# A nanobody against Marinomonas TusA, mutation by mutation

The site on the sulfurtransferase TusA from Marinomonas posed a mixed chemical problem. Its helices presented greasy side chains interspersed with lysines, while a neighboring loop carried charged residues and exposed backbone. A binder had to cover the hydrocarbon without leaving polar groups stranded.

The target sequence: MLNVQQYDVILDAKEDRCPMPLLKLKLALAKMAVGETICVYATDEGSLKDIPHFLALVGLPLVEQGEQDSIFHFVIRKQES

The starting nanobody: QVQLQESGGGLVQAGGSLRLSCAASAALSSIFLMGWYRQAPGKERAAAAAASSSGSTDAADSVKGRFTISRDNAKNTVYLQMNSLKPEDTAVYYCAATLFDDLLPLYWGQGTQVTVSS

Residues are numbered sequentially along each chain, rather than by an antibody scheme. No experiments stand behind the structures or binding outcomes here; all were computed.

In the starting model, the nanobody's CDR1 and framework lay against the target's Leu23 and its neighbors, CDR2 faced the loop around Pro19, and CDR3 reached Lys26, Leu57 and Val58. Each trial was compared with the parent, meaning the best design up to that point.

## Trial 1: p.Thr98Ile

Thr98, in the binder's CDR3, rested against the target's Lys26. Isoleucine here was predicted to destabilize the complex, and no reliable pose emerged. Both residues are beta-branched, so the likely trouble was the added bulk or the loss of a hydroxyl near a charged amine.

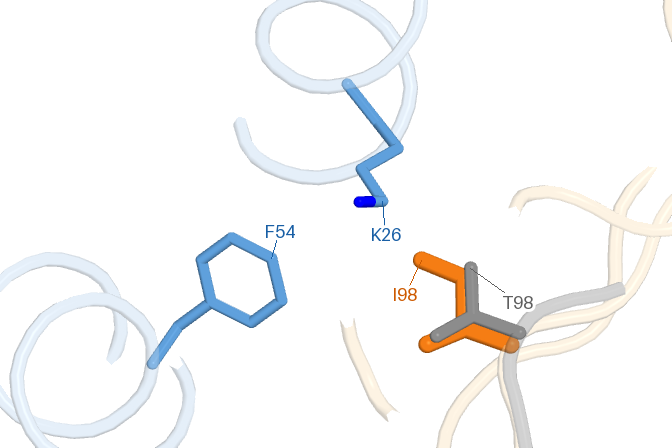
p.Thr98Ile near the target's Lys26 and Phe54, with the old side chain gray, the new one orange and target residues blue. Dashes in these pictures mark polar contacts in a single prediction; only those that persist from model to model count as bonds in the text.

## Trial 2: p.Ser56Leu

Ser56 in CDR2 only grazed the target's Cys18 and Pro19. The change to leucine was computed to be unfavorable, leaving the binding mode uncertain. A purely hydrocarbon side chain may have been a poor partner for the loop's exposed backbone.

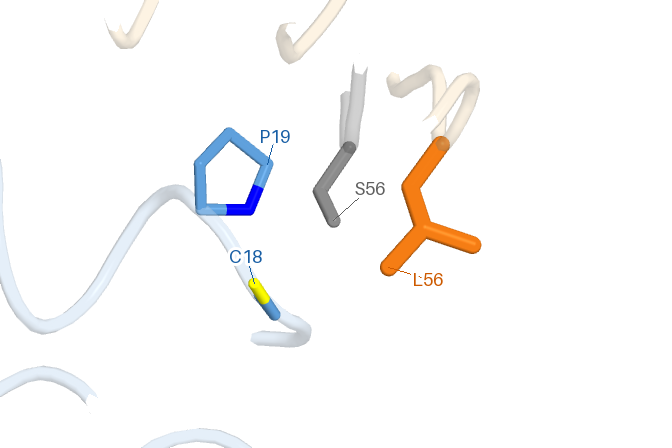
p.Ser56Leu beside the target's Cys18 and Pro19.

## Trial 3: p.Leu103Trp

Leu103 in CDR3 packed against the target's Leu57 and Val58, and its backbone hydrogen-bonded to Lys26. Tryptophan was predicted to diminish binding.

It kept the Lys26 bond, hydrogen-bonded to the Val58 backbone and packed on Val58 and Leu60, but left Leu57. Elsewhere, the binder's Phe100 reached Leu57 and its Ser56 met Pro19, while its Leu104 lost Val58 and its Asp61 approached the like-charged target Asp16. The large ring may have shifted the interface at a cost the new contacts did not repay.

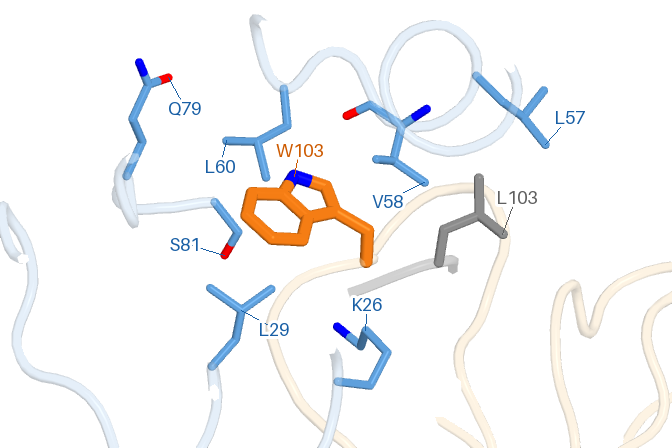
p.Leu103Trp among target residues including Lys26, Leu57, Val58 and Leu60.

## Trial 4: p.Ser56Gly + p.Leu104Arg

The binder's Ser56 lay at the edge of the target loop. Leu104 in CDR3 touched the target's Val58 and Ser81, with a backbone hydrogen bond to Lys26. Together the mutations were predicted to be deleterious, and the variant could not be placed with confidence. Arginine may have brought positive charge too near Lys26, or glycine may have loosened CDR2.

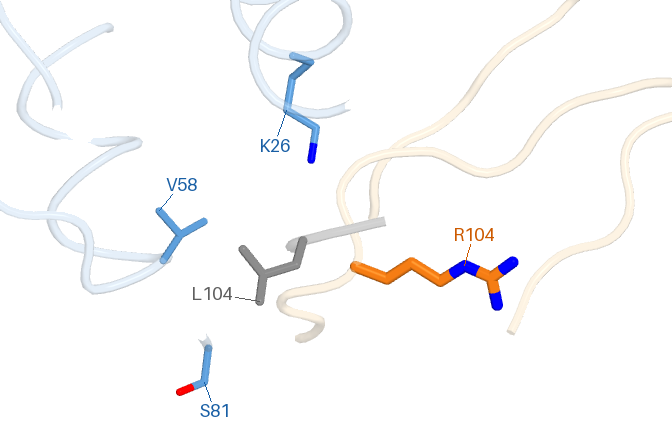
p.Leu104Arg laid onto the parent's pose, with the target's Lys26, Val58 and Ser81.

## Trial 5: p.Asp58Val

Asp58 in CDR2 leaned on the target's Arg17 and hydrogen-bonded to its backbone. With valine there, the complex was predicted to be destabilized, and its geometry was unresolved. Valine's side chain cannot hydrogen-bond, which probably left the target's backbone without a partner.

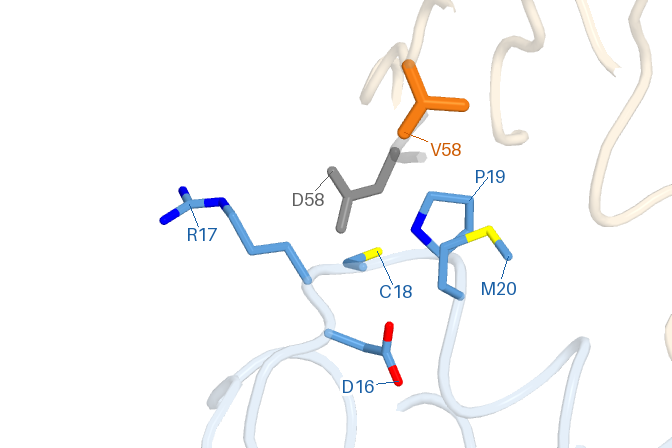
p.Asp58Val against the target loop from Asp16 to Met20.

## Trial 6: p.Ser56His + p.Thr98Arg

These mutations replaced the binder's Ser56, close to the target's Cys18, and its Thr98, packed on the target's Lys26. The pair was computed to be strongly unfavorable and gave no trustworthy pose. Repulsion between arginine and Lys26 was plausible, although this trial alone could not apportion the loss.

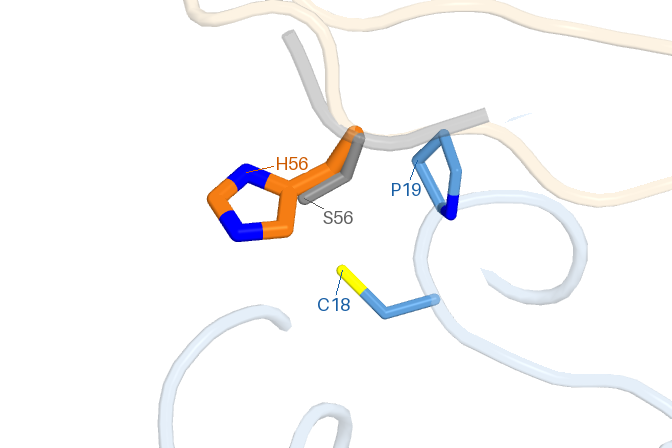
p.Ser56His superimposed on the parent's pose, beside the target's Cys18 and Pro19.

## Trial 7: p.Gly35Ser + p.Ala59Val

Gly35 in CDR1 barely reached the target's Leu23, and Ala59 in CDR2 brushed its Met20. Enlarging both was predicted to diminish binding sharply, with no dependable arrangement of the chains. Such faint contacts explained little; either position may have lacked room for more atoms.

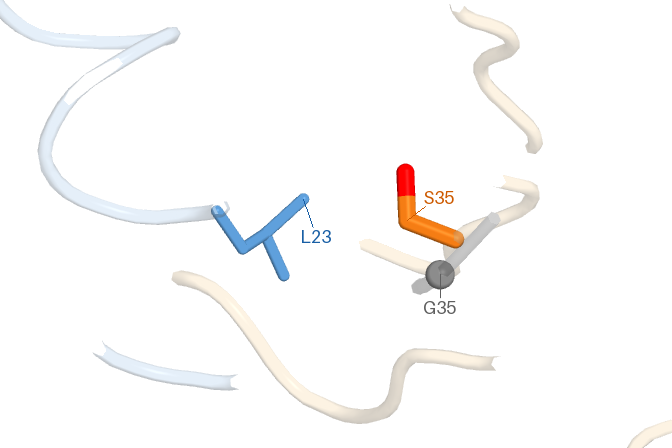
p.Gly35Ser next to the target's Leu23.

## Trial 8: p.Gly35Val + p.Thr98Glu

Here the binder's Gly35, near the target's Leu23, changed along with its Thr98, against the target's Lys26. The combination was predicted to be deleterious, and the pose remained doubtful. Glutamate could in principle have paired with the lysine, but its length may have been unsuitable, or valine may have crowded Leu23.

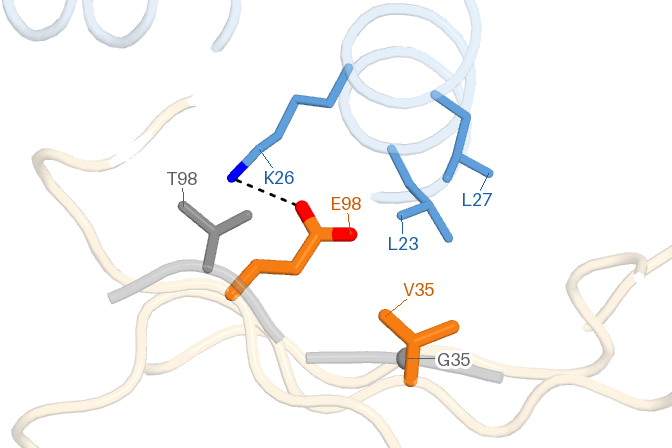
p.Gly35Val + p.Thr98Glu facing the target's Leu23, Lys26 and Leu27.

## Trial 9: p.Leu33Tyr

Leu33 in CDR1 nestled among the target's Pro19, Leu22 and Leu23. Tyrosine was computed to be unfavorable and yielded no convincing complex. A rigid ring tipped with a hydroxyl probably fitted this aliphatic patch less well than leucine had.

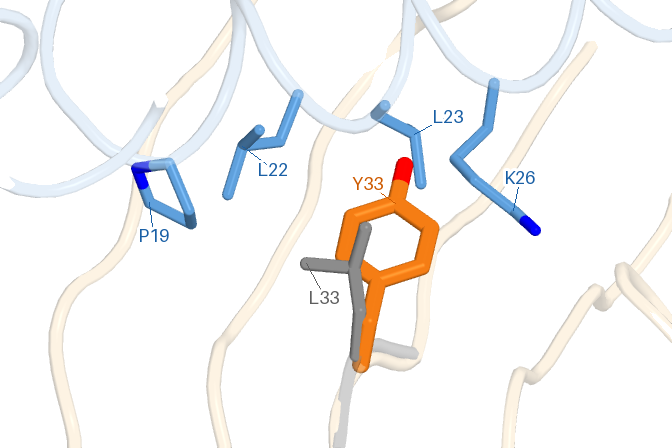
p.Leu33Tyr overlaid on the parent's pose, with the target's Pro19, Leu22, Leu23 and Lys26.

## Trial 10: p.Ala59Phe + p.Thr98Asp

The binder's Ala59 had only skimmed the target's Met20, whereas its Thr98 packed on Lys26. This pair was predicted to destabilize the complex severely, and no firm pose was found. Phenylalanine may have been too large, or aspartate costly to bury. Neither acid at position 98 had been tested alone, so the value of a salt bridge there stayed unsettled.

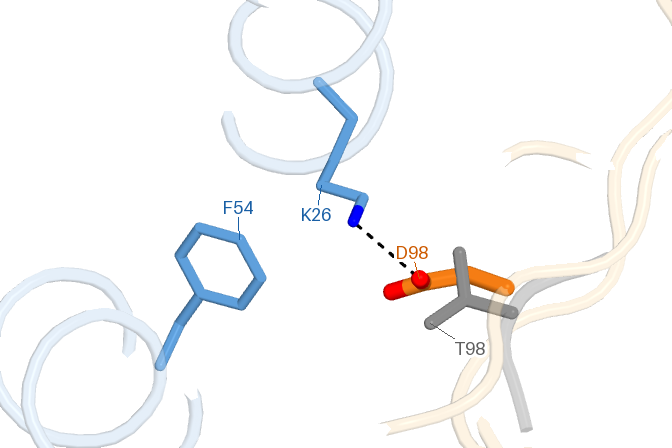
p.Thr98Asp near the target's Lys26 and Phe54.

## Trial 11: p.Ser56His

Histidine now replaced the binder's Ser56 by itself, at its glancing contact with the target's Cys18 and Pro19. The mutation was predicted to be neutral, and the parent was retained.

His56 packed on Cys18, while the binder's Leu104 lost touch with the target's Ser81. Position 56 could apparently accommodate a larger polar residue, suggesting that leucine's problem had been shape or greasiness. The result also pointed to p.Thr98Arg as the main liability in trial 6.

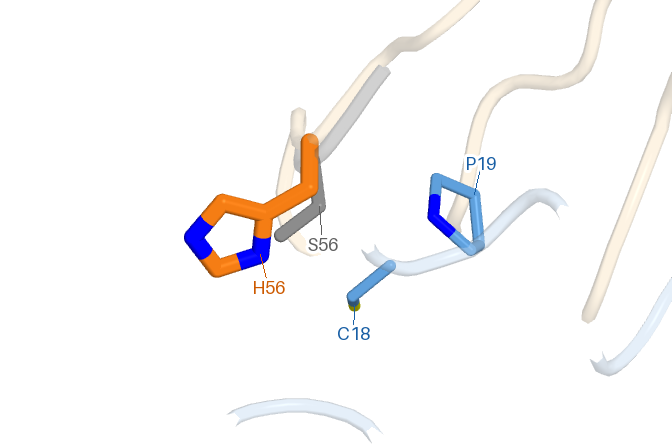
p.Ser56His alongside the target's Cys18 and Pro19.

## Trial 12: p.Leu33Ile

This mutation swapped the binder's Leu33, packed on the target's Pro19, Leu22 and Leu23, for its isomer. It was computed to be highly unfavorable, with no credible docking. Size and hydrophobicity were essentially unchanged, so moving the branch toward the backbone probably spoiled the fit. Taken with tyrosine, this suggested that the position depended on leucine's particular shape.

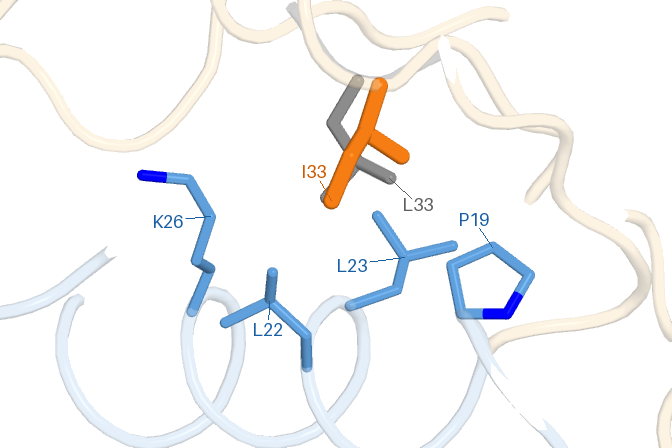
p.Leu33Ile among the target's Pro19, Leu22, Leu23 and Lys26.

## Trial 13: p.Ala50Pro + p.Leu106Ile

Ala50 in CDR2 contacted the target's Pro19, Met20 and Leu23, and Leu106 in CDR3 lay along its Lys26. The double mutation was predicted to diminish binding greatly and left the pose undefined. Proline may have distorted the nanobody's strand, or isoleucine may have packed poorly on the lysine; their effects could not be separated.

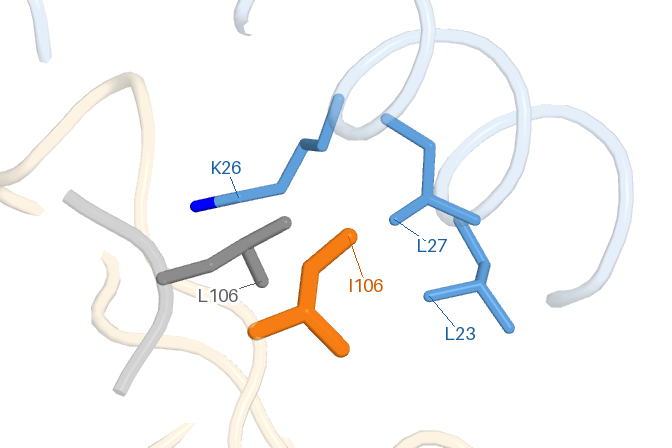
p.Leu106Ile by the target's Leu23, Lys26 and Leu27.

## Trial 14: p.Asp58Asn

The binder's Asp58, which packed on the target's Arg17 and bonded to its backbone, became the corresponding amide. This was predicted to stabilize the complex, and the variant became the parent.

Asn58 hydrogen-bonded to the backbone of the target's Cys18 instead. The binder's Ser56 also gained a bond to that backbone, although its Ala50 lost Met20. Asparagine can donate as well as accept hydrogen bonds, and carries no charge near the target's Glu15 and Asp16; either property might have helped.

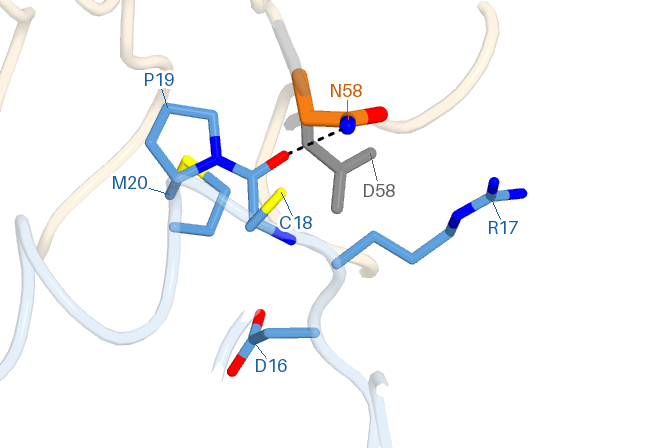
p.Asp58Asn beside the target's Asp16, Arg17, Cys18, Pro19 and Met20.

## Trial 15: p.Asn58Gly

In the new parent, Asn58 held the backbone of the target's Cys18. Removing its side chain was predicted to be deleterious, so asparagine stayed.

Gly58 made only slight contact with the target's Pro19 and Met20. The binder's Ser56 lost its Cys18 bond, and its Ala50 came away from Pro19. As with valine, the absence of a polar side chain seemed to matter, here perhaps by unseating the neighboring CDR2 residues.

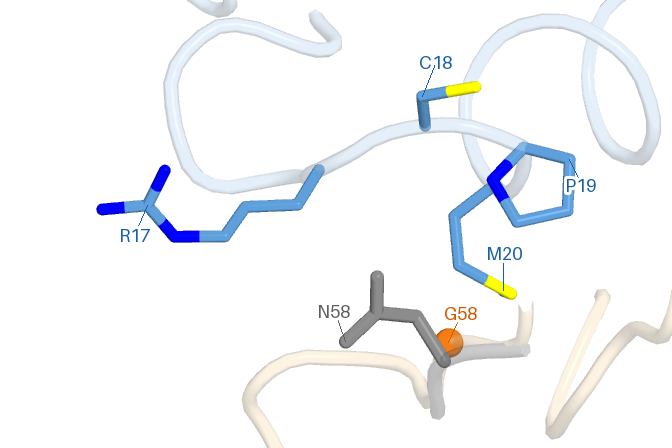
p.Asn58Gly opposite the target loop from Arg17 to Met20.

## Trial 16: p.Leu28Met + p.Ser52Ala

Leu28 in CDR1 had no consistent contact with the target, while Ser52 in CDR2 packed on its Pro19. The pair was predicted to boost binding, and both mutations were carried forward.

Met28 likewise made no steady contact, and Ala52 still sat on Pro19, so the contacts did not explain the gain. Alanine's methyl may have suited the proline ring better than a hydroxyl, but an indirect effect of methionine on CDR1 was also possible.

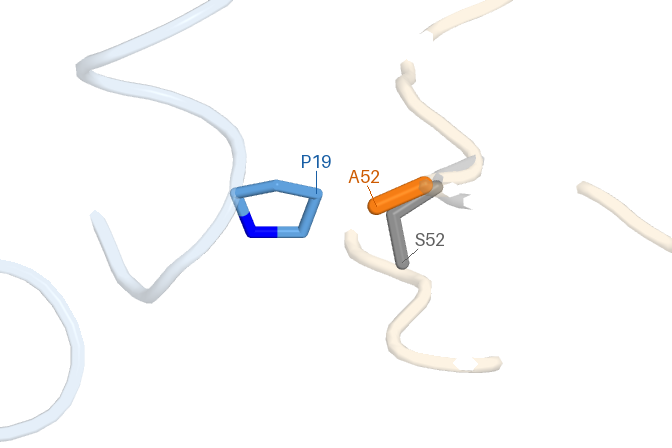
p.Ser52Ala against the target's Pro19.

## Trial 17: p.Leu103Pro

In this parent, the binder's Leu103 touched the target's Phe54, Leu57 and Val58 and kept its backbone bond to Lys26. Proline was predicted to be beneficial and was adopted.

Pro103 gave up Phe54 but preserved the other contacts. The binder's Phe100 now packed on the target's Leu57, and its Asn58 on Arg17. Unlike tryptophan, the compact ring stayed on Leu57 without costing the binder's Leu104 its hold on Val58, and it may have stiffened CDR3 in a suitable conformation.

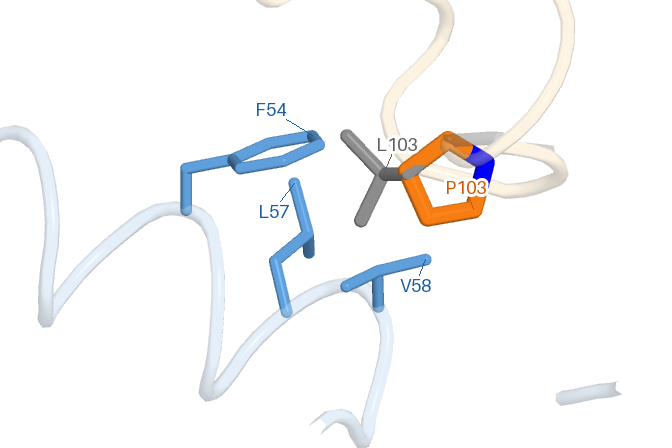
p.Leu103Pro with the target's Phe54, Leu57 and Val58.

## The final design

The best design carried p.Leu28Met + p.Ser52Ala + p.Asp58Asn + p.Leu103Pro. It was predicted to bind far better than the starting nanobody, with a confidently modelled interface.

Its sequence: QVQLQESGGGLVQAGGSLRLSCAASAAMSSIFLMGWYRQAPGKERAAAAAAASSGSTNAADSVKGRFTISRDNAKNTVYLQMNSLKPEDTAVYYCAATLFDDPLPLYWGQGTQVTVSS

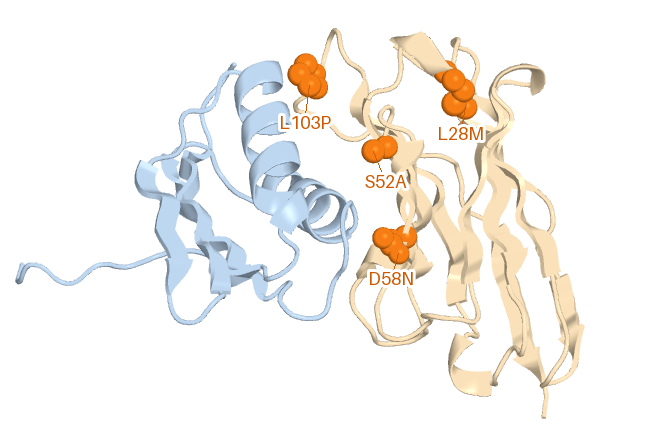
The whole final complex, with the target pale blue, the binder pale orange and the side chains that differ from the start as orange spheres.

## What this target wants from a binder

The predictions favored close-fitting hydrophobic cover of the target's Pro19, Leu22 and Leu23. Binder position 33 preferred leucine to tyrosine or isoleucine, with small alanines at 50 and 52 alongside. In the model, the binder's Phe32 extended this cover to Phe54 and Leu57. Its framework Tyr37, Ala47 and Trp108 covered Leu23 and Leu27 between them, and its Glu44 formed a salt bridge with Lys31, though none of these residues was varied.

At the target loop, the predictions favored a neutral hydrogen-bonding side chain, asparagine at binder position 58, supported by Ser56 on the Cys18 backbone. Around the target's Lys26, they favored a small polar Thr98, which also hydrogen-bonded to it in the final model, together with the backbone of binder residues 103 and 104 and packing from Leu106. Compact Pro103 and aliphatic Leu104 suited the patch at Leu57 and Val58.

The predictions argued against tryptophan at binder position 103, leucine at 56, valine or glycine at 58, and isoleucine or probably arginine at 98. Larger residues at 35 and 59, acids at 98, arginine at 104, proline at 50 and isoleucine at 106 fared poorly only in pairs, and so warranted more tentative caution. Overall, the models favored precise shape and satisfied backbone hydrogen bonds over added bulk or charge.